Tuning a minibinder against a bacterial ATPase

The target was a bacterial ATPase, possibly just one domain of it. Its binding site combined hydrophobic side chains and a few acidic ones, spread over strands, loops and a short helix.

Target sequence: MNKETLKYIIQNFHEKGIPFLYERKLKLPLKTKKVIAVIGIRRSGKTYLLFQTIKELMANNVPMDRIIYINFEDDRLFPVQLQSMDHILNAYYEIYPENLTAPKYIFLDEIQHIKNWEKYVRRILDTENITIYITGSSSALITQKISTALRGRVIHYEVFPLSFQEILQIKTFR

Starting binder, 65 residues: MSDEERYDELMRLLEEARANPDKVPELLRFIRREFPKVWMTSEQAREAVDMLIITLRRKRAEAQQ

Predicted complex (target, then binder):
């Protein structure tokens, strides 16, 4: 995972902005000391929920230069390794050195492609002025690694495709 | 079929499909019959079985409290 490529990706996201989206009722917290984890299957709308959250941050006067969005399915980042995850914030601070102590918001989309990603997330949660959003597509991600590694420092949100709605609305009387 | 009966049968079929992915077609036939507005491929069903079980159980527990 190359730092120069990361600089390009971060800057390109700031230039292109957020595509048009229809908002879900579900709203993610904008400020927390916990990691916000969005879990769902492919095409469940996880990425669009992150984009909705970025729009909400900007509506609350967070400038785009405080936003860091990385999608780990982007093949320009391959090979993706835990050891190169430090390049993300290093690349960001080369673009915006003035933001070292400022509130920042990082969105790590499809993080399951990185072995031991929880070690990086724990470290920046403890050492940076940062709010952390992650997404993943595996229930194993929820039940094993997140619960063990982040212990009480994570809020989970489950996202299903909108076409599943009738099942999720089944009345569950006791 | 009542909602309680649909929930119970859905959970049974989800548990069977979790234990044996060859049971996914039976799960899908039930879903297509009982929840006609739902669109779900076989691939999506295989990916979603664990999450559906967890989520539906949680929703039922919350409704009872």

All structures and binding effects here came from computational prediction, with no laboratory measurement behind them.

The binder had three helices, and both its third helix and the loop leading into it lay against the target. Every mutation was made in the binder, on the best design so far, called the reference.

1. Here's what p.Ser2Asp, p.Trp39Asp and p.Gln44Ala did together: they lowered predicted affinity sharply. No reliable pose emerged. Ser2 had made no steady contact, but Trp39 had touched and hydrogen-bonded to target Ser163, and Gln44 had rested on target Ile41 and Phe164. Lost packing or added negative charge may have hurt, though no single mutation could be blamed.

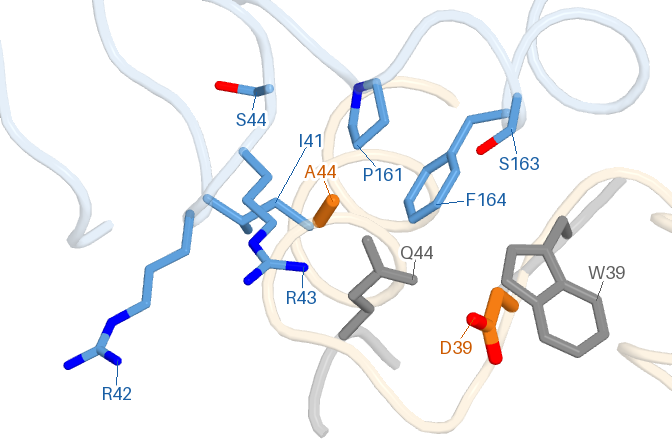
p.Trp39Asp and p.Gln44Ala overlaid on the earlier pose near target Ile41, Ser163 and Phe164, with old side chains gray, new ones orange and target residues blue. These views use one predicted model apiece and draw its polar contacts as dashes; the text goes by what most predictions agree on, which may be fewer bonds.

2. For the p.Tyr7Phe variant, predicted affinity held steady. Both rings, projecting from the first helix, lay against target Ile170 and Thr172, suggesting that the hydroxyl contributed little. The reference kept tyrosine.

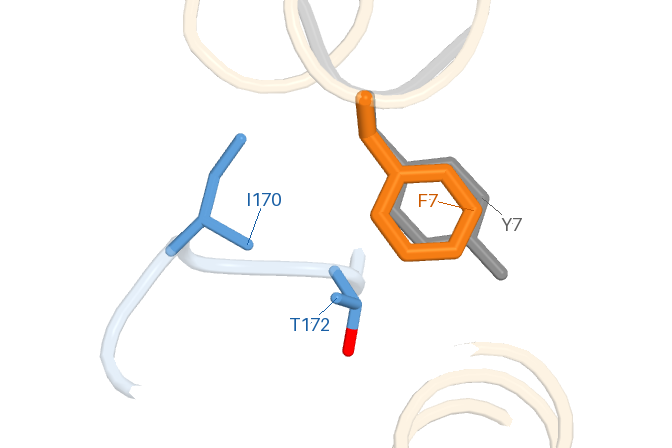
p.Tyr7Phe beside target Ile170 and Thr172.

3. The p.Glu4Arg, p.Phe35Leu and p.Pro36Leu mutations together severely compromised predicted affinity. The binder could no longer be placed with confidence. Glu4 and Pro36 had only grazed the target, whereas Phe35 in the loop had covered target Glu166, Ile167 and Ile170. Losing that ring or the proline's rigidity could have unsettled the loop, but this variant did not separate the causes.

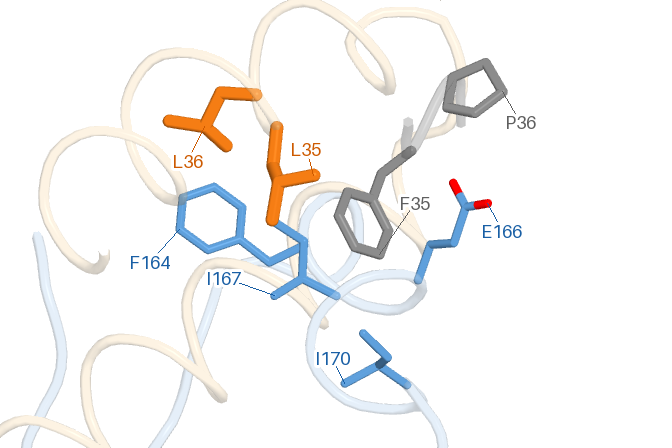
p.Phe35Leu and p.Pro36Leu overlaid on the earlier pose near target Glu166, Ile167 and Ile170.

4. Here's what p.Leu56Phe did to this binder: it left predicted affinity about the same. Leucine in the third helix had touched target Ile167, and the ring also reached Ile170 and Thr172. Binder Leu10 picked up target Ile167, while binder Gln64 lost target Arg174. The extra bulk fitted without a clear benefit and was not adopted here.

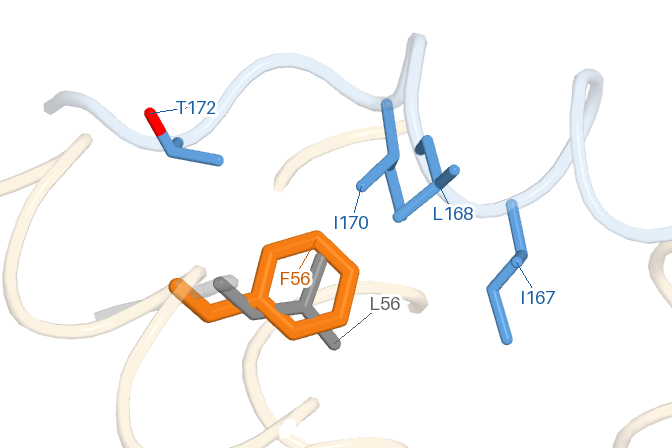
p.Leu56Phe with target Ile167, Leu168, Ile170 and Thr172.

5. For the variant combining p.Glu4Ile, p.Leu10Tyr and p.Val38Lys, predicted affinity declined steeply. There was no dependable pose. Glu4 and Leu10 had made only glancing contact, while Val38 had nestled against target Phe164, Glu166 and Ile167. A charge in that largely hydrophobic spot was one suspect, and crowding by the binder's new tyrosine was another.

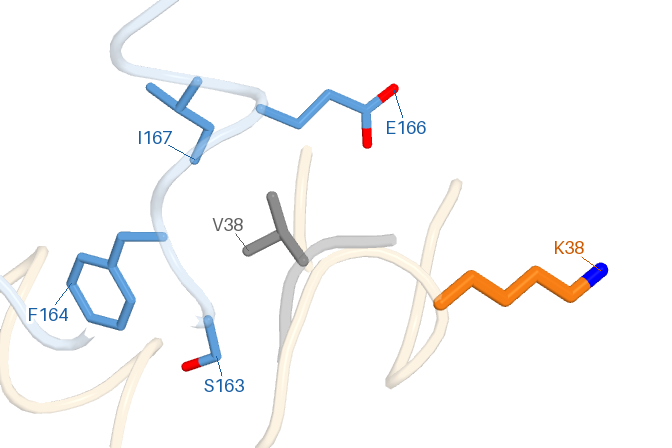
p.Val38Lys overlaid on the earlier pose near target Phe164, Glu166 and Ile167.

6. The p.Ile31Met mutation compromised predicted affinity. Either side chain reached target Ile167 from the second helix, but with methionine, binder Val38 lost touch with target Glu166. The branched, less flexible isoleucine may have supported the neighbouring loop better, and it stayed.

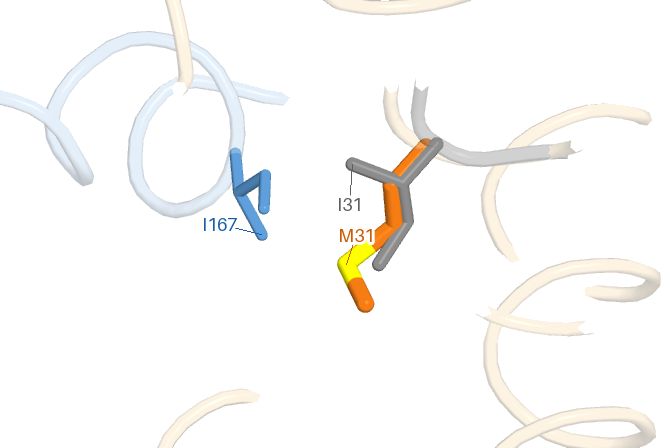
p.Ile31Met next to target Ile167.

7. Here's what p.Leu52Val did: it lowered predicted affinity. Valine still met target Phe160, as leucine had, and binder Lys59 even gained a hydrogen bond to the backbone of target Leu168. The contacts thus did not explain the decline. Valine's shorter reach or poorer fit in a helix might have.

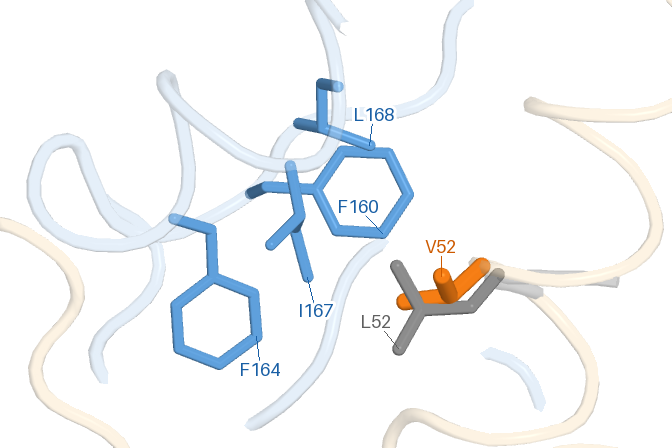
p.Leu52Val among target Phe160, Phe164, Ile167 and Leu168.

8. For the p.Leu10Glu variant, predicted affinity fell dramatically. No convincing pose remained, although Leu10 had only brushed target Ile167. This first-helix leucine perhaps helped hold the binder's own core together, where a buried carboxylate would be costly.

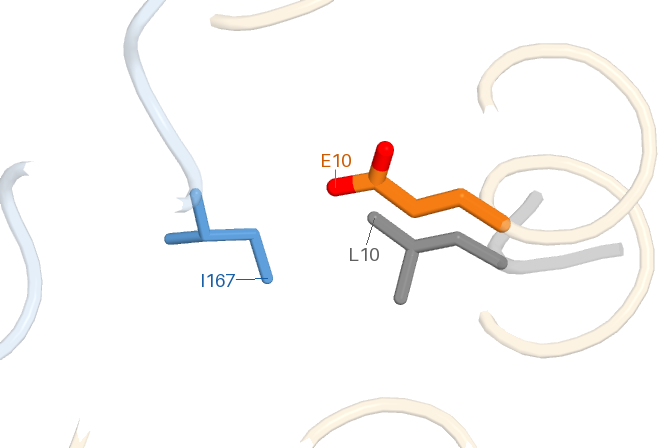
p.Leu10Glu near target Ile167.

9. The p.Phe35Leu mutation, this time alone, severely compromised predicted affinity. The ring's packing against target Glu166, Ile167 and Ile170 gave way to an uncertain pose. This mutation was therefore enough to produce a drop like that of variant 3. Hydrophobicity alone apparently did not suffice, and the ring's size and flat shape probably mattered.

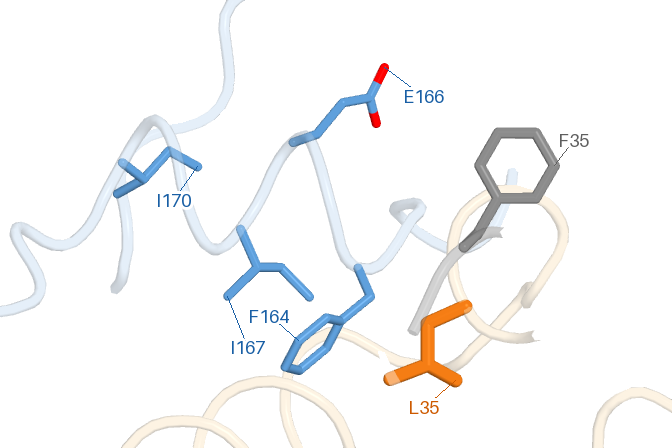
p.Phe35Leu with target Phe164, Glu166, Ile167 and Ile170.

10. Here's what p.Trp39Lys did to this binder: it raised predicted affinity. Lysine kept the contact and backbone hydrogen bond with target Ser163, and binder Asp50 gained contact with target Ala140. The indole was evidently dispensable. A positive charge might have suited the nearby target Glu166, unlike the aspartate in variant 1, but no salt bridge appeared. This became the reference.

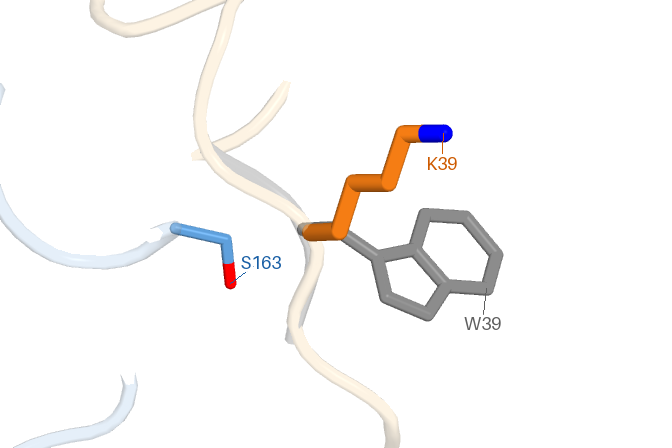
p.Trp39Lys beside target Ser163.

11. For the p.Lys37Arg variant, predicted affinity held steady. Both loop residues made a backbone hydrogen bond to target Glu166, an interaction that need not depend on the side chain. Binder Asp50 and Met51 lost contact with target Ala140 and Ser139, respectively, at no evident cost. Lysine stayed.

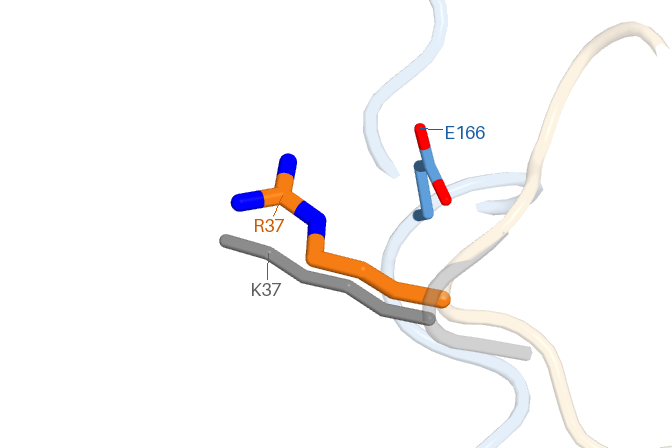
p.Lys37Arg beside target Glu166.

12. The p.Met51Leu mutation boosted predicted affinity. Leucine kept methionine's contacts with target Ile39, Gly40, Glu158 and Phe160, and traded Ser139 for Ser138. Binder Lys39 gained a backbone-to-backbone hydrogen bond with target Ser163, although binder Asp50 and Lys59 lost their packing with target Ala140 and Leu168. The less flexible leucine may have seated the third helix more snugly, and it joined the reference.

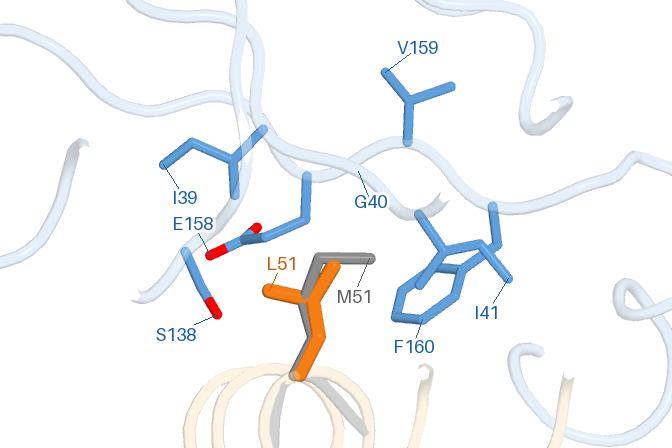
p.Met51Leu among target Ile39, Gly40, Ser138, Glu158 and Phe160.

13. Here's what p.Thr55Leu did: it lowered predicted affinity sharply. Leucine retained threonine's contact with target Phe160 and added Leu168, whose backbone also gained a hydrogen bond from binder Lys59. However, binder Tyr7 lost target Ile170. Those changes hardly explained so large a drop, though the bigger side chain may have wedged the helix out of position.

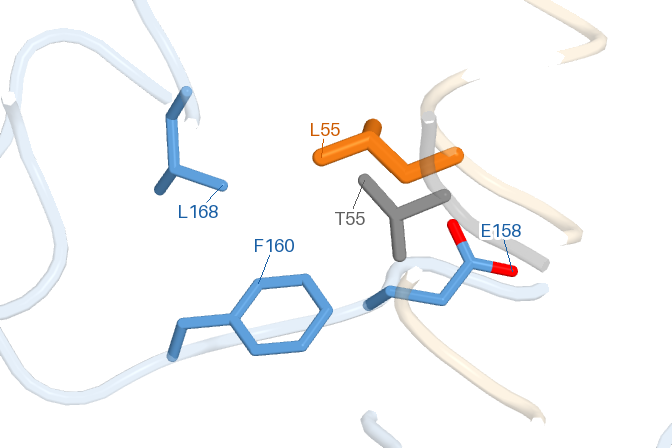
p.Thr55Leu with target Glu158, Phe160 and Leu168.

14. For the variant combining p.Tyr7Phe, p.Ile54Tyr and p.Leu56Phe, predicted affinity improved. Phe7 kept target Ile170 and Thr172. Ile54 had only skimmed target Glu158, whereas Tyr54 lay against it and Ile142. Phe56 firmed up leucine's marginal contacts with target Ile167 and Ile170. Binder Lys59 gained target Thr172, while binder Asp3 and Arg60 lost target Lys171 and Thr172, respectively. Both phenylalanines had been neutral singly in the starting design, making Tyr54 a plausible contributor, but it was never tested alone. All three were carried forward.

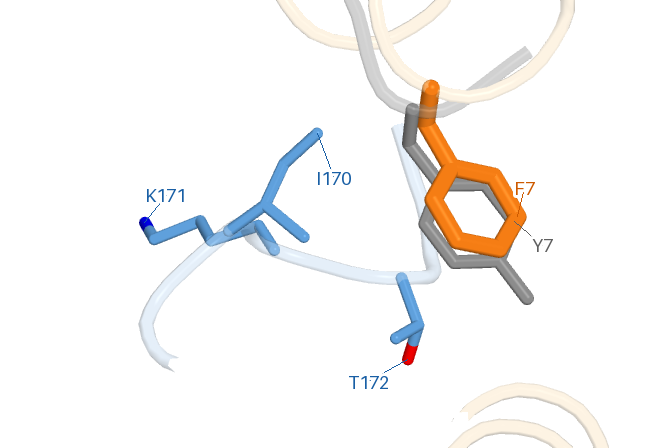
p.Tyr7Phe with target Ile170, Lys171 and Thr172.

15. The p.Glu43Gln, p.Leu51Val and p.Lys59Ala mutations together severely compromised predicted affinity. Gln43 lost glutamate's salt bridge to target Arg42, and Val51 no longer reached target Gly40 or Ser138. Ala59 touched target Lys171 but gave up lysine's contact with Thr172 and hydrogen bond to the Leu168 backbone. Binder Tyr54 and Phe56 gained contacts, while binder Phe7 and Ala48 lost some. Each mutation removed something potentially useful, so the blame could not be assigned.

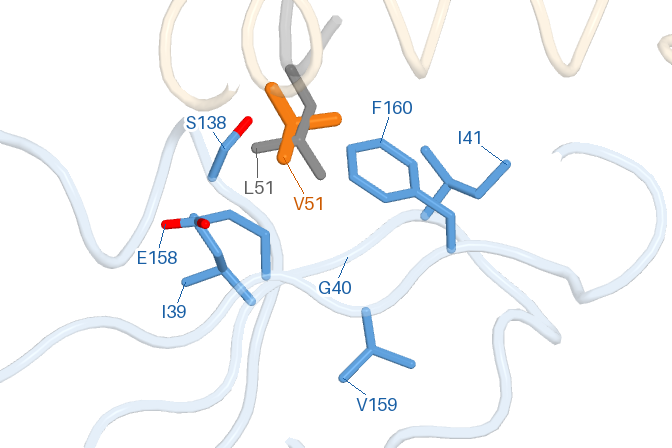
p.Leu51Val among target Ile39, Gly40, Ser138, Glu158 and Phe160.

16. Here's what p.Lys37Asn did: it kept predicted affinity roughly unchanged. Asparagine lost lysine's packing against target Glu166 but preserved the backbone hydrogen bond. Together with the arginine result, this suggested that the backbone mattered more here than charge or length. The reference kept lysine.

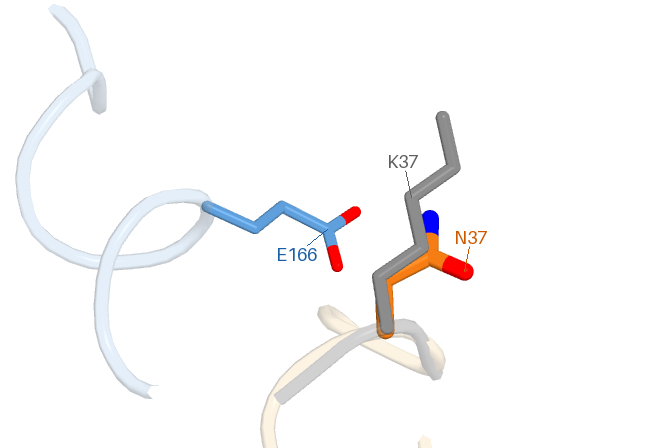
p.Lys37Asn beside target Glu166.

17. For the p.Phe7Trp variant, predicted affinity improved. Tryptophan kept target Ile170 and Thr172, extended to Phe173 and hydrogen-bonded to that residue's backbone. Binder Leu10 gained target Ile170, while binder Lys59 lost target Thr172. The indole's larger face and NH donor probably offered a fit that neither smaller ring could. It was carried forward.

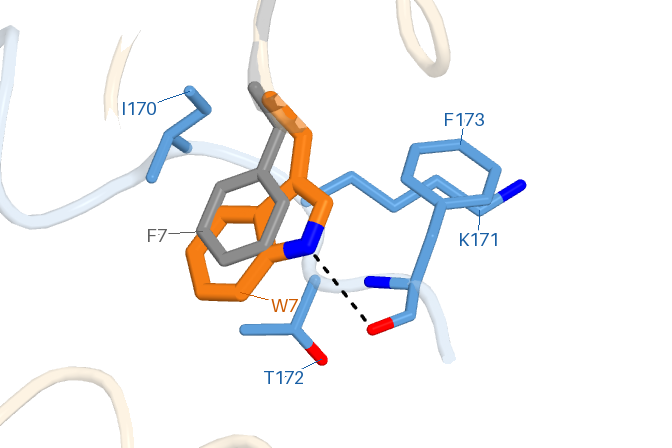
p.Phe7Trp with target Ile170, Lys171, Thr172 and Phe173.

That last variant was the best overall, carrying p.Tyr7Trp, p.Trp39Lys, p.Met51Leu, p.Ile54Tyr and p.Leu56Phe relative to the start. It had a confidently modelled interface and far better predicted binding.

Final binder: MSDEERWDELMRLLEEARANPDKVPELLRFIRREFPKVKMTSEQAREAVDLLIYTFRRKRAEAQQ

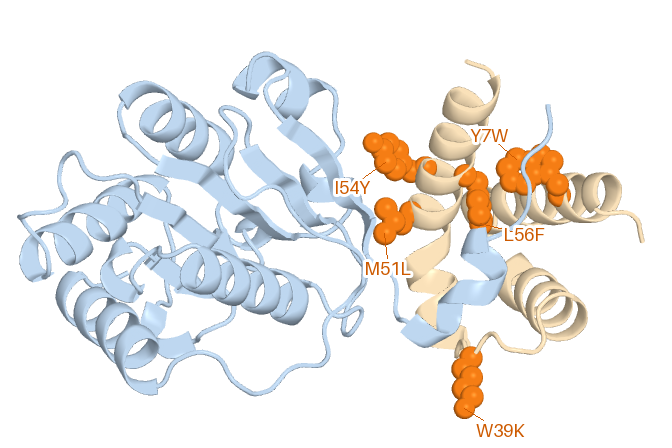
The final complex, with the target pale blue, the binder pale orange and side chains that differ from the start as orange spheres.

So what did this target want? The predictions favored well-fitted hydrophobic cover for target Phe164, Ile167 and Ile170, supplied by binder Leu10, Ile31, Phe35 and Val38, with room for Phe56. At the adjoining target loop, they preferred binder Trp7, which could both pack and donate a hydrogen bond. Around target Phe160, they favored leucines at binder positions 51 and 52 and the small threonine at 55, with Tyr54 a likely help beside target Ile142, His156 and Glu158.

Among polar contacts, the binder loop made backbone hydrogen bonds to target Ser163 and Glu166, with lysine preferred at position 39 and several polar side chains tolerated at 37. Binder Glu43 and Glu47 paired with target Arg42, and binder Arg58 with target Glu158, though none of these salt bridges was tested in isolation.

The predictions argued against an acid at binder position 10, methionine at 31, leucine in place of the ring at 35, a shorter side chain at 52 and extra bulk at 55.